The target is the DUF4274 domain-containing protein from Haliscomenobacter.

Target sequence: MIFIEEKTIDLAIDAISDSDERYDAALESIESQQSELMAYIFGEDEATFSEEEKDFLLYLLLIIWEAVRLKVDPIAPVTSDMLSDAEEASWEKMEANVGKKFRERLDEFFEETKQEDLLAFIEDALLDDEDSPVSKEGREPMFVMLKAVIDCLDKIN

Starting minibinder sequence: VPPLTREERMLAYLAGRFPDPESAARFLAAILANDDEESEEEREALRGLSRAERHRRRRELREQR

Structure prediction before any mutation:
């Protein structure tokens, strides 16, 4: 997939954060085009994340989706099998680095990704935002889920 | 029966993704022990950098220690 740079991500943040109309349009778009992705994000984690954490997860997902939509047309639908495989690969690397701190466990992902700016966006949103609603326990699972989405969108497009 | 705690729910989630219950429990313990606090000197070194540049710079600073 074409590299999604930070300025494109910043435009997507402005769109999703500053306009209810654009938020709703992005939500409609991802629901219609990415039904298996939506089931992956919201189908398995009912007990894992609080309602506030789920709202933040959706917010970050819509920013990623909007940023990709600004540069990629058409966007191919990702499958649940693709997402499961990407998640499994990521958890294997996280487990292999259990002796490191969270930011250090991410180093290998940043070396391997073709979407460094998207990964940096989710790292920043989960770790650098003091007002983040995501609990300490939820940060790494949420990173892995959003990374799986980025990896699959990158691979298929 | 009391509802599951946040930690118990997270352990159940990780148990489905890790090769065995002991590895899942070890990872949850690592999550809970994690301390990503940054000094004022570290924060100053990151001022004005993009998100990706901050990630790379943090890594450089760790590797110099």
């Amino acid at each position: 997939m074409i590299f999604i740079e930070e300025k494109t991500i910043d435009l997507a943040i402005d769109a999703i954060s500053d306009s209810d109309e654009r938020y709703d349009a992005a939500l409609e778009s991802i629901e219609s085009q990415q039904s298996e992705l939506m089931a992956y994000i919201f189908g398995e984690d009912e007990a894992t994340f609080s309602e506030e954490e789920k709202d933040f997860l959706l917010y970050l997902l819509l920013i990623i989706w909007e940023a990709v939509r600004l540069k990629v047309d058409p966007i191919a639908p990702v499958t649940s099998d693709m997402l499961s495989d990407a998640e499994e690969a990521s958890w294997e690397k996280m487990e292999a680095n259990v002796g490191k701190k969270f930011r250090e466990r991410l180093d290998e992902f940043f070396e391997e990704t073709k979407q460094e700016d998207l990964l940096a966006f989710i790292e920043d949103a989960l770790l650098d935002d003091e007002d983040s609603p995501v609990s300490k326990e939820g940060r790494e699972p949420m990173f892995v889920m959003l990374k799986a989405v980025i990896d699959c969108l990158d691979k298929i497009n | 029966v009391p509802p599951l705690t946040r930690e118990e729910r997270m352990l159940a989630y990780l148990a489905g993704r890790f090769p065995d219950p002991e590895s899942a429990a070890r990872f949850l313990a690592a999550i809970l022990a994690n301390d990503d606090e940054e000094s004022e000197e570290e924060r100053e070194a990151l001022r004005g950098l993009s998100r990706a540049e901050r990630h790379r710079r943090r890594r450089e600073l760790r590797e110099q220690r």

Nothing here was measured: every structure and every outcome is a computed prediction.

## Round 1: Arg17Pro and Asp35Ala

In the binder's first helix, Arg17 formed a salt bridge with target Glu87 and lay against Trp91. Binder Asp35, in a loop, hydrogen-bonded through its backbone to target Lys101. After Arg17Pro and Asp35Ala, the predicted affinity for the target was far lower, and the starting design remained the incumbent.

The variant could not be placed reliably on the target. Proline removes the charge and tends to disrupt helices, a plausible cause, though Asp35Ala may have contributed.

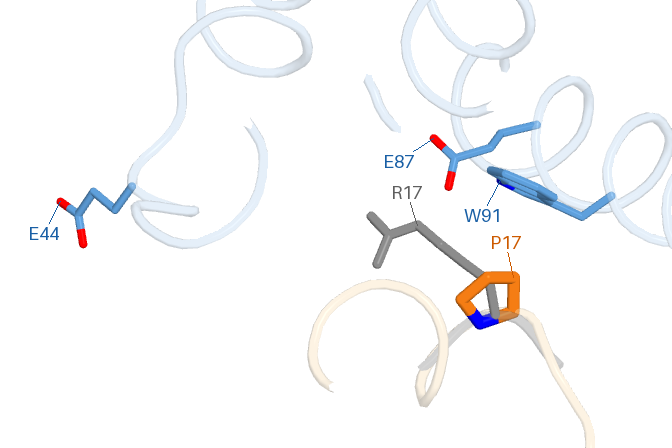
Arg17Pro near target Glu44, Glu87 and Trp91, with the old side chain gray, the new one orange and target residues blue. Dashes in these pictures mark polar contacts in a single prediction; some don't hold up in repeat predictions, and the text doesn't count them.

## Round 2: Met10Ile and Asp36Tyr

Binder Met10, in the first helix, touched target Glu137 and Pro141, while loop residue Asp36 rested against target Arg103. After Met10Ile and Asp36Tyr, the binder was predicted to hold the target more tightly than the incumbent did, and both edits were carried forward.

Ile10 kept the Glu137 contact, and Tyr36 reached target Phe102, Leu127, Lys136 and Arg139. An aromatic ring probably covered this partly nonpolar patch better than a short carboxylate could, although the two edits were not tested separately.

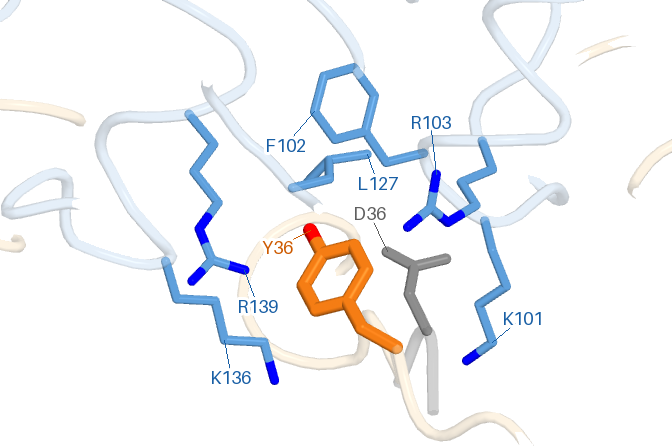
Asp36Tyr among target Phe102, Arg103, Leu127, Lys136 and Arg139.

## Round 3: Leu14Pro and His55Ser

Leu14, in the binder's first helix, leaned on target Trp91. His55, in its fourth helix, touched target Phe110 and hydrogen-bonded to Glu123. With Leu14Pro and His55Ser, the design ended up binding far worse in the prediction, and the pair was dropped.

No dependable complex emerged. Proline may have distorted the first helix, and serine was probably too short to replace the histidine ring; either could account for the loss.

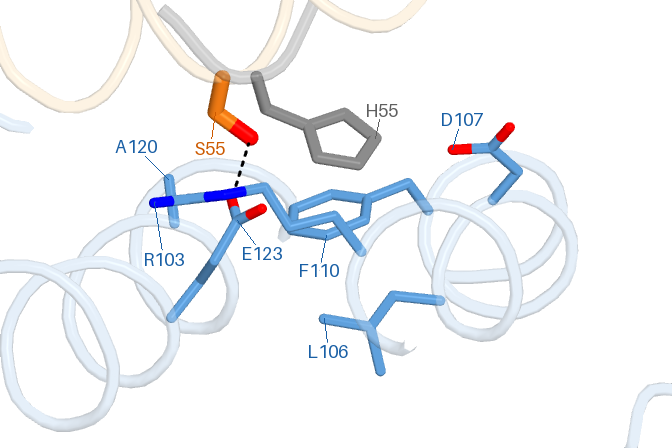
His55Ser beside target Leu106, Asp107, Phe110 and Glu123.

## Round 4: Ser23Ala

Ser23, in the binder's second helix, only grazed target Glu95. After Ser23Ala, the computed affinity was about the same, so the incumbent stayed.

Alanine made equally slight contact with Glu95. The serine hydroxyl apparently contributed little at this edge of the interface.

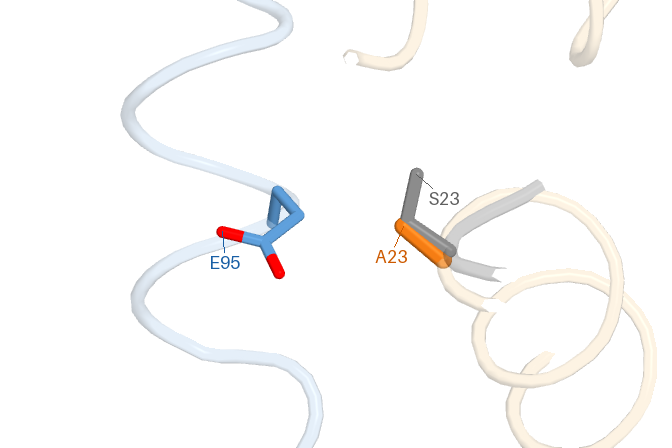
Ser23Ala next to target Glu95.

## Round 5: Phe18Tyr and Ala30Leu

Binder loop residue Phe18 lay against target Trp91 and Glu95, and Ala30, in the second helix, lightly brushed target Val98 and Arg105. After Phe18Tyr and Ala30Leu, the binder was expected to hold on far more loosely than the incumbent, and neither edit was kept.

Its position on the target was uncertain, leaving no new contacts to interpret. Both edits added bulk, so the leucine may have crowded its neighbours, or the tyrosine hydroxyl may have been buried without a partner.

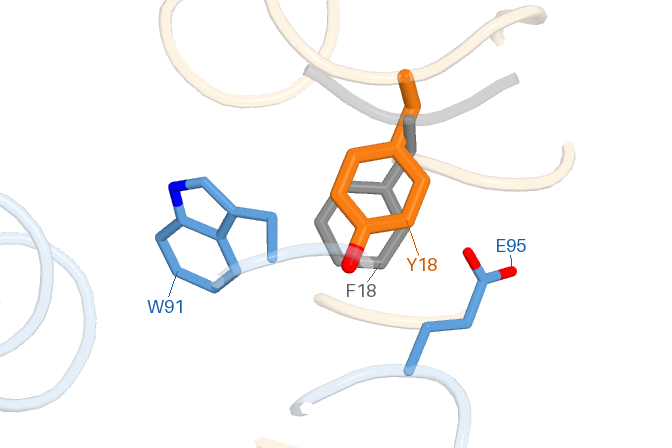
Phe18Tyr with target Trp91 and Glu95.

## Round 6: Asp20Ser

Asp20 sat in a binder loop and had no lasting contact with the target. As for Asp20Ser, the design ended up with better predicted binding and became the incumbent.

Ser20 did not engage the target either, although distant binder His55 gained a hydrogen bond to target Asp107. Local contacts did not explain the gain. Removing a negative charge may have eased repulsion from this acidic target, or serine may have suited the loop's shape.

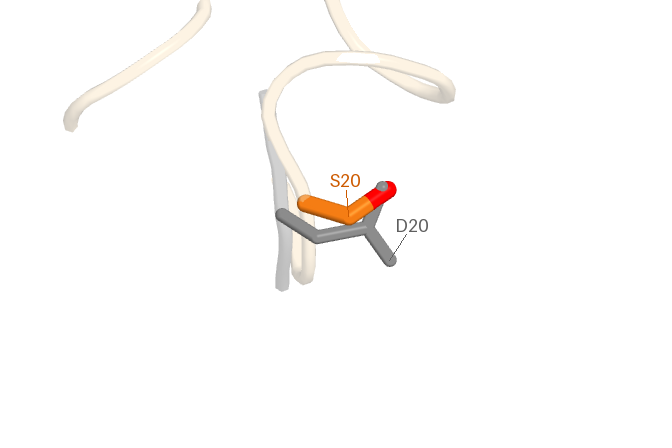
Asp20Ser, with no target residue close enough to be drawn.

## Round 7: Arg51Tyr and Arg58Glu

In the binder's fourth helix, Arg51 formed salt bridges with target Glu6, Asp10 and Asp124 and lay across Ala120 and Phe121. Binder Arg58 paired with target Asp128, close to the like charge of Arg103. After Arg51Tyr and Arg58Glu, the modelled affinity was far lower, and both arginines were retained.

Tyr51 covered much the same surface and hydrogen-bonded to target Asp10 and the Glu6 backbone, while Glu58 still touched Arg103. The salt bridges at both positions were gone, however, suggesting that packing and neutral hydrogen bonds could not replace positive charge on this acidic face.

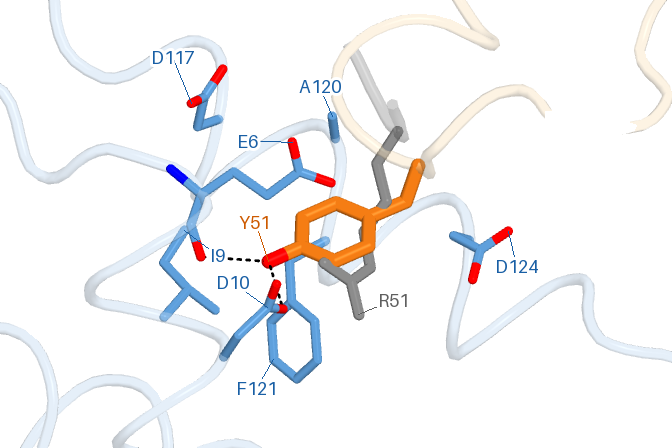
Arg51Tyr among target Glu6, Ile9, Asp10, Ala120, Phe121 and Asp124.

## Round 8: Asp35Leu and His55Phe

Binder Asp35 now scarcely reached target Lys101. Binder His55 nestled against target Leu106 and Phe110 and hydrogen-bonded to Asp107 and Glu123. After Asp35Leu and His55Phe, the binder's predicted hold was far looser than the incumbent's, and the variant was discarded.

No trustworthy binding arrangement was found. Phenylalanine keeps a ring but cannot make histidine's side-chain hydrogen bonds. Together with the earlier serine variant, this hinted that position 55 needed both bulk and polarity, though a second edit clouded each test.

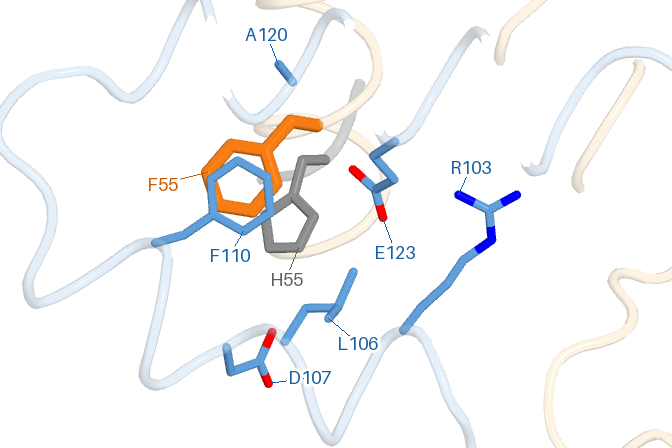
His55Phe facing target Leu106, Asp107, Phe110 and Glu123.

## Round 9: Asn34Asp

Binder loop residue Asn34 hydrogen-bonded to target Glu140 and the Phe102 backbone, and through its own backbone to Lys136. With Asn34Asp, the design ended up binding about as well as before in the model, and the incumbent stood.

Asp34 kept the bonds to Phe102 and Lys136 and touched target Lys101, but lost the bond to Glu140. Salt bridges appeared from binder Asp35 to target Lys101 and from binder Arg62 to target Glu104. The gains and losses may have roughly cancelled.

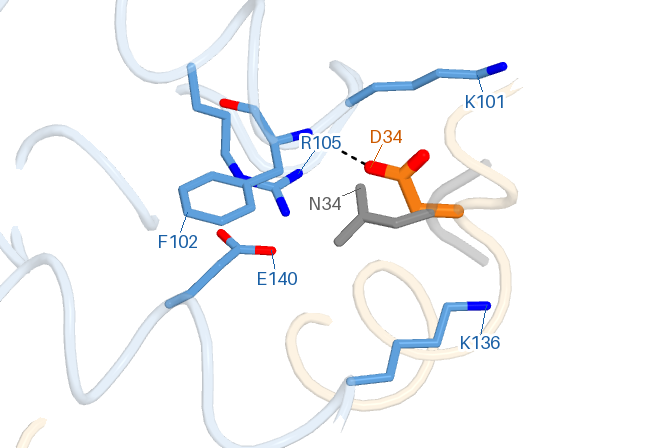
Asn34Asp near target Lys101, Phe102, Lys136 and Glu140.

## Round 10: Arg6Ala and Asn34Asp

Arg6, in the binder's first helix, paired with target Glu53, hydrogen-bonded to Ser135 and the Thr48 backbone, and touched Glu137. Binder Asn34 still bonded to target Phe102, Lys136 and Glu140. After Arg6Ala and Asn34Asp, the predicted affinity was higher, and both edits entered the incumbent.

Asp34 behaved as in the previous round, and Ala6 kept only the Glu137 contact. Binder Arg9, a helical turn away, took over the bonds to Glu53 and the Thr48 backbone. Since Asn34Asp alone had changed little, Arg6Ala appeared to make the difference, at least alongside Asp34. The two arginines may have been competing for a site that Arg9 reached more comfortably.

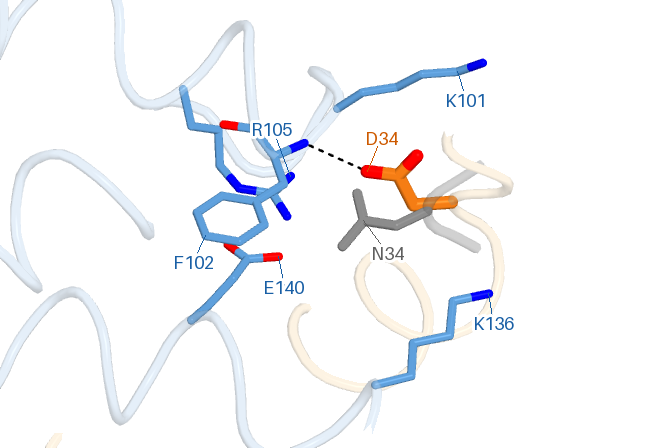
Asn34Asp with target Lys101, Phe102, Arg105, Lys136 and Glu140.

## Round 11: Ile10Met and Arg57Lys

Binder Ile10 by now fitted against target Glu137, Gly138 and Pro141, whereas Arg57, in the fourth helix, had no persistent target partner. After Ile10Met and Arg57Lys, the binder was computed to hold on more loosely than the incumbent, so neither edit stayed.

Met10 touched target Thr48, Glu137 and Pro141 but not Gly138. Binder Arg9 lost its salt bridge to target Glu53, and binder Tyr13 its hydrogen bond to target Trp91, though other contacts formed. The longer methionine may have unsettled its neighbours, but an effect of Arg57Lys could not be excluded.

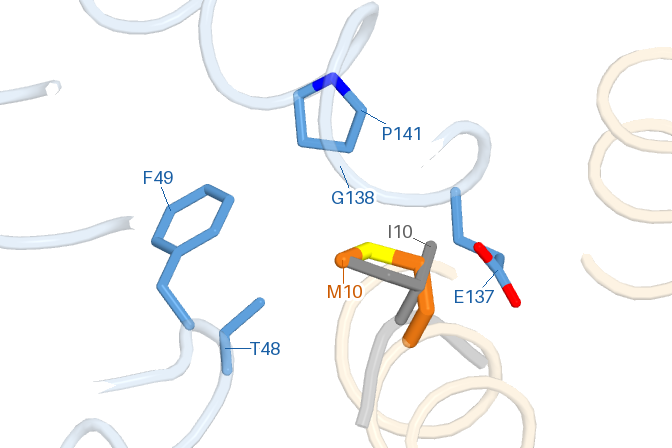
Ile10Met beside target Thr48, Glu137, Gly138 and Pro141.

## Round 12: Ser50Leu and Arg54Met

Ser50, in the loop before the binder's fourth helix, skimmed target Glu6. Arg54, within that helix, formed a salt bridge with target Asp124. As for Ser50Leu and Arg54Met, the design ended up with far worse predicted binding and was set aside.

The variant had no convincing placement on the target. Methionine cannot pair with a carboxylate as arginine does, and a serine just before a helix often caps it, so either edit could have been costly.

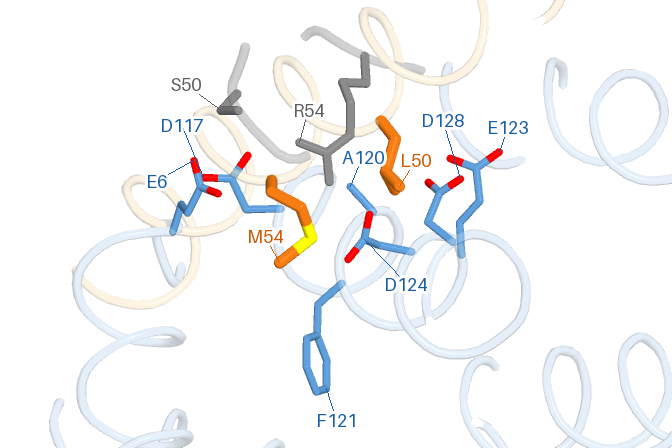
Ser50Leu and Arg54Met, laid onto the earlier design's pose, near target Glu6, Asp124 and Asp128.

## Round 13: Tyr13Gln and Tyr36Phe

Tyr13, in the binder's first helix, contacted target Thr48, Trp91 and Pro141 and hydrogen-bonded to Trp91. Binder Tyr36 lay against target Phe102, Leu127 and Lys136. After Tyr13Gln and Tyr36Phe, the expected affinity was far lower, and the incumbent kept both tyrosines.

Phe36 preserved its predecessor's contacts, but Gln13 touched only Thr48. Losing the ring that spanned Trp91 and Pro141 therefore seemed the likelier cause, although the edits were not separated.

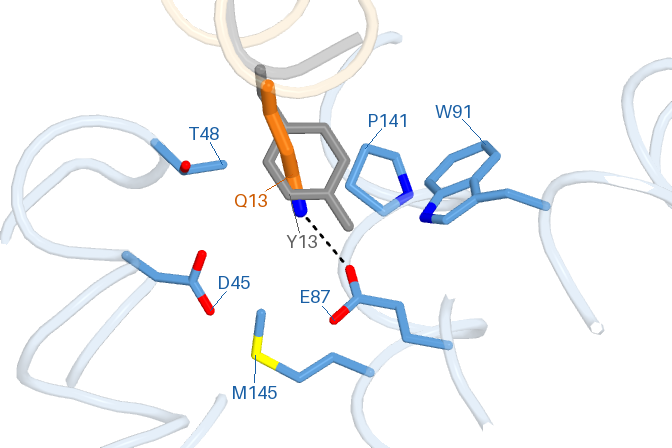
Tyr13Gln among target Thr48, Trp91, Pro141 and Met145.

## Round 14: Phe18Met and Pro19Ser

In the loop after the binder's first helix, Phe18 touched target Trp91 and Glu95, while Pro19 made no regular contact. After Phe18Met and Pro19Ser, the binder was predicted to hold on about as tightly as the incumbent, which stayed in place.

Met18 kept both contacts, and binder Ser19 and Ser23 hydrogen-bonded to target Glu95. A flexible nonpolar side chain could apparently stand in for the ring here. The added hydrogen bonds brought no net gain, perhaps because they merely replaced bonds to water.

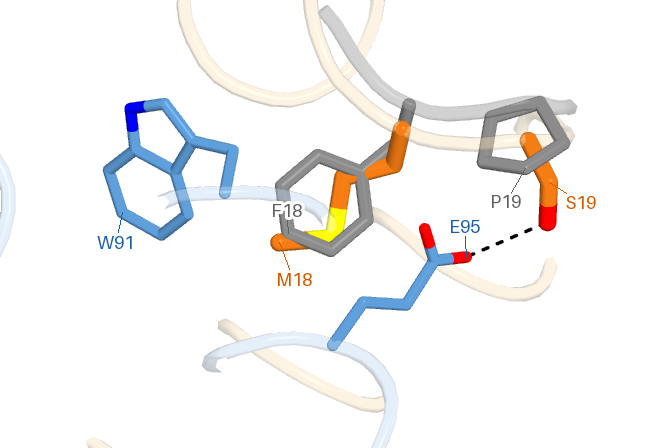
Phe18Met and Pro19Ser with target Trp91 and Glu95.

## Round 15: Arg9Thr and Ala52Tyr

Binder Arg9 bonded to target Glu53 and the Thr48 backbone, and Ala52, in the fourth helix, sat against target Glu116. With Arg9Thr and Ala52Tyr, the design ended up binding far worse in the prediction, and neither edit was adopted.

The bound geometry was too uncertain to interpret. Threonine lacks the reach and charge that Arg9 had supplied since Arg6 was replaced, and tyrosine may have been too large for position 52.

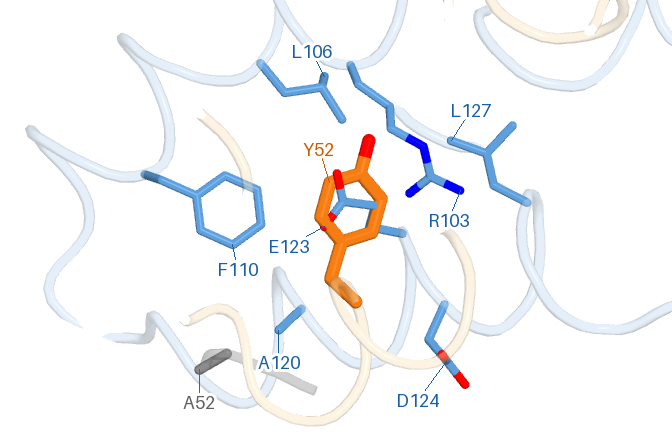
Ala52Tyr, laid onto the earlier design's pose, with target Phe110, Ala120, Glu123 and Asp124.

## Round 16: Ile10Val and Tyr13Val

Binder Ile10 covered target Glu137, Gly138 and Pro141, next to where binder Tyr13 met target Thr48, Trp91 and Pro141. After Ile10Val and Tyr13Val, the computed affinity was lower, and the incumbent was unchanged.

Val10 no longer reached Gly138, and Val13 retained only Thr48. The smaller side chains probably left this surface underfilled. Like glutamine before it, valine at position 13 gave up both Trp91 and Pro141.

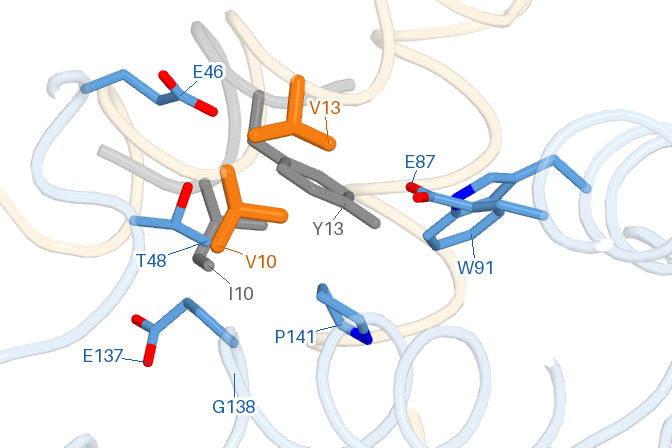
Ile10Val and Tyr13Val near target Thr48, Trp91, Glu137, Gly138 and Pro141.

## Round 17: Pro19Ser and Glu37Ser

Neither Pro19 nor Glu37, both in binder loops, consistently touched the target. After Pro19Ser and Glu37Ser, the binder's modelled hold was about as tight as the incumbent's, and the edits were not carried forward.

Binder Ser19 and Ser23 again hydrogen-bonded to target Glu95, while Ser37 found no partner. Binder Asp35 lost its salt bridge to target Lys101, and binder Asp34 came near the like charge of target Glu140, which may have offset any benefit.

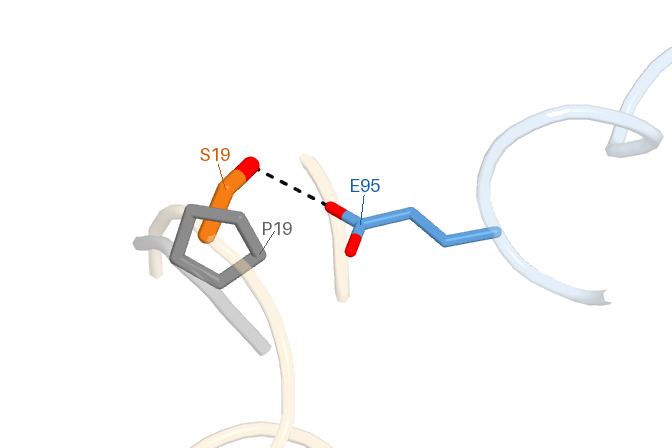
Pro19Ser next to target Glu95.

## The final design and what the target wanted

The best design was the incumbent from round 10, carrying Arg6Ala, Met10Ile, Asp20Ser, Asn34Asp and Asp36Tyr. It was predicted to bind far better than the starting design, and its interface was modelled with confidence.

Final sequence: VPPLTAEERILAYLAGRFPSPESAARFLAAILADDYEESEEEREALRGLSRAERHRRRRELREQR

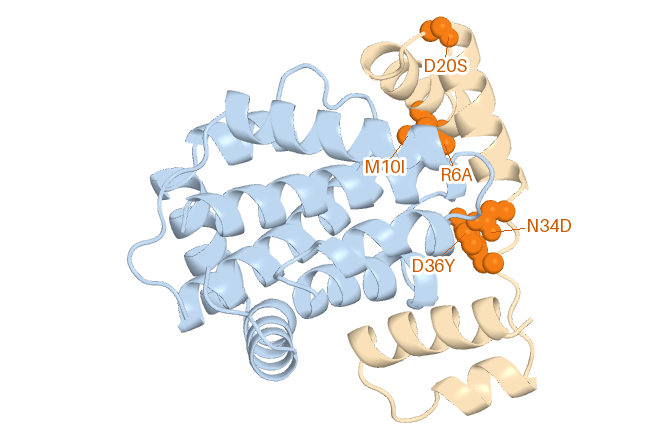
The whole final complex, with the target pale blue, the binder pale orange and the side chains that differ from the start as orange spheres.

The predictions favored positive charge along the binder's fourth helix, where Arg51, Arg54 and Arg58 met target Glu6, Asp10, Asp124 and Asp128, and binder Arg56, Arg59 and Arg62 added further salt bridges. Among them, position 55 appeared to need a ring capable of hydrogen bonding.

Around target Trp91 and Pro141, they favored close packing from branched Ile10, aromatic Tyr13 and nonpolar Leu14, with phenylalanine or methionine at position 18. Binder Phe27 also made broad contact but was never varied. Binder Arg9 and Arg17 paired with nearby target acids, and a small residue at position 6 seemed to give Arg9 room. In the binder's loop, an aromatic residue at position 36 suited target Phe102 and Leu127, while position 34 accepted asparagine or aspartate. Away from the interface, serine was preferred over aspartate at position 20.

The predictions argued against prolines in the first helix, smaller side chains at position 13, replacing His55 and removing the arginines at positions 9, 51, 54 and 58, and possibly against added bulk at positions 30 and 52. These warnings all came from paired edits, so each was less certain for a single position than for the pair.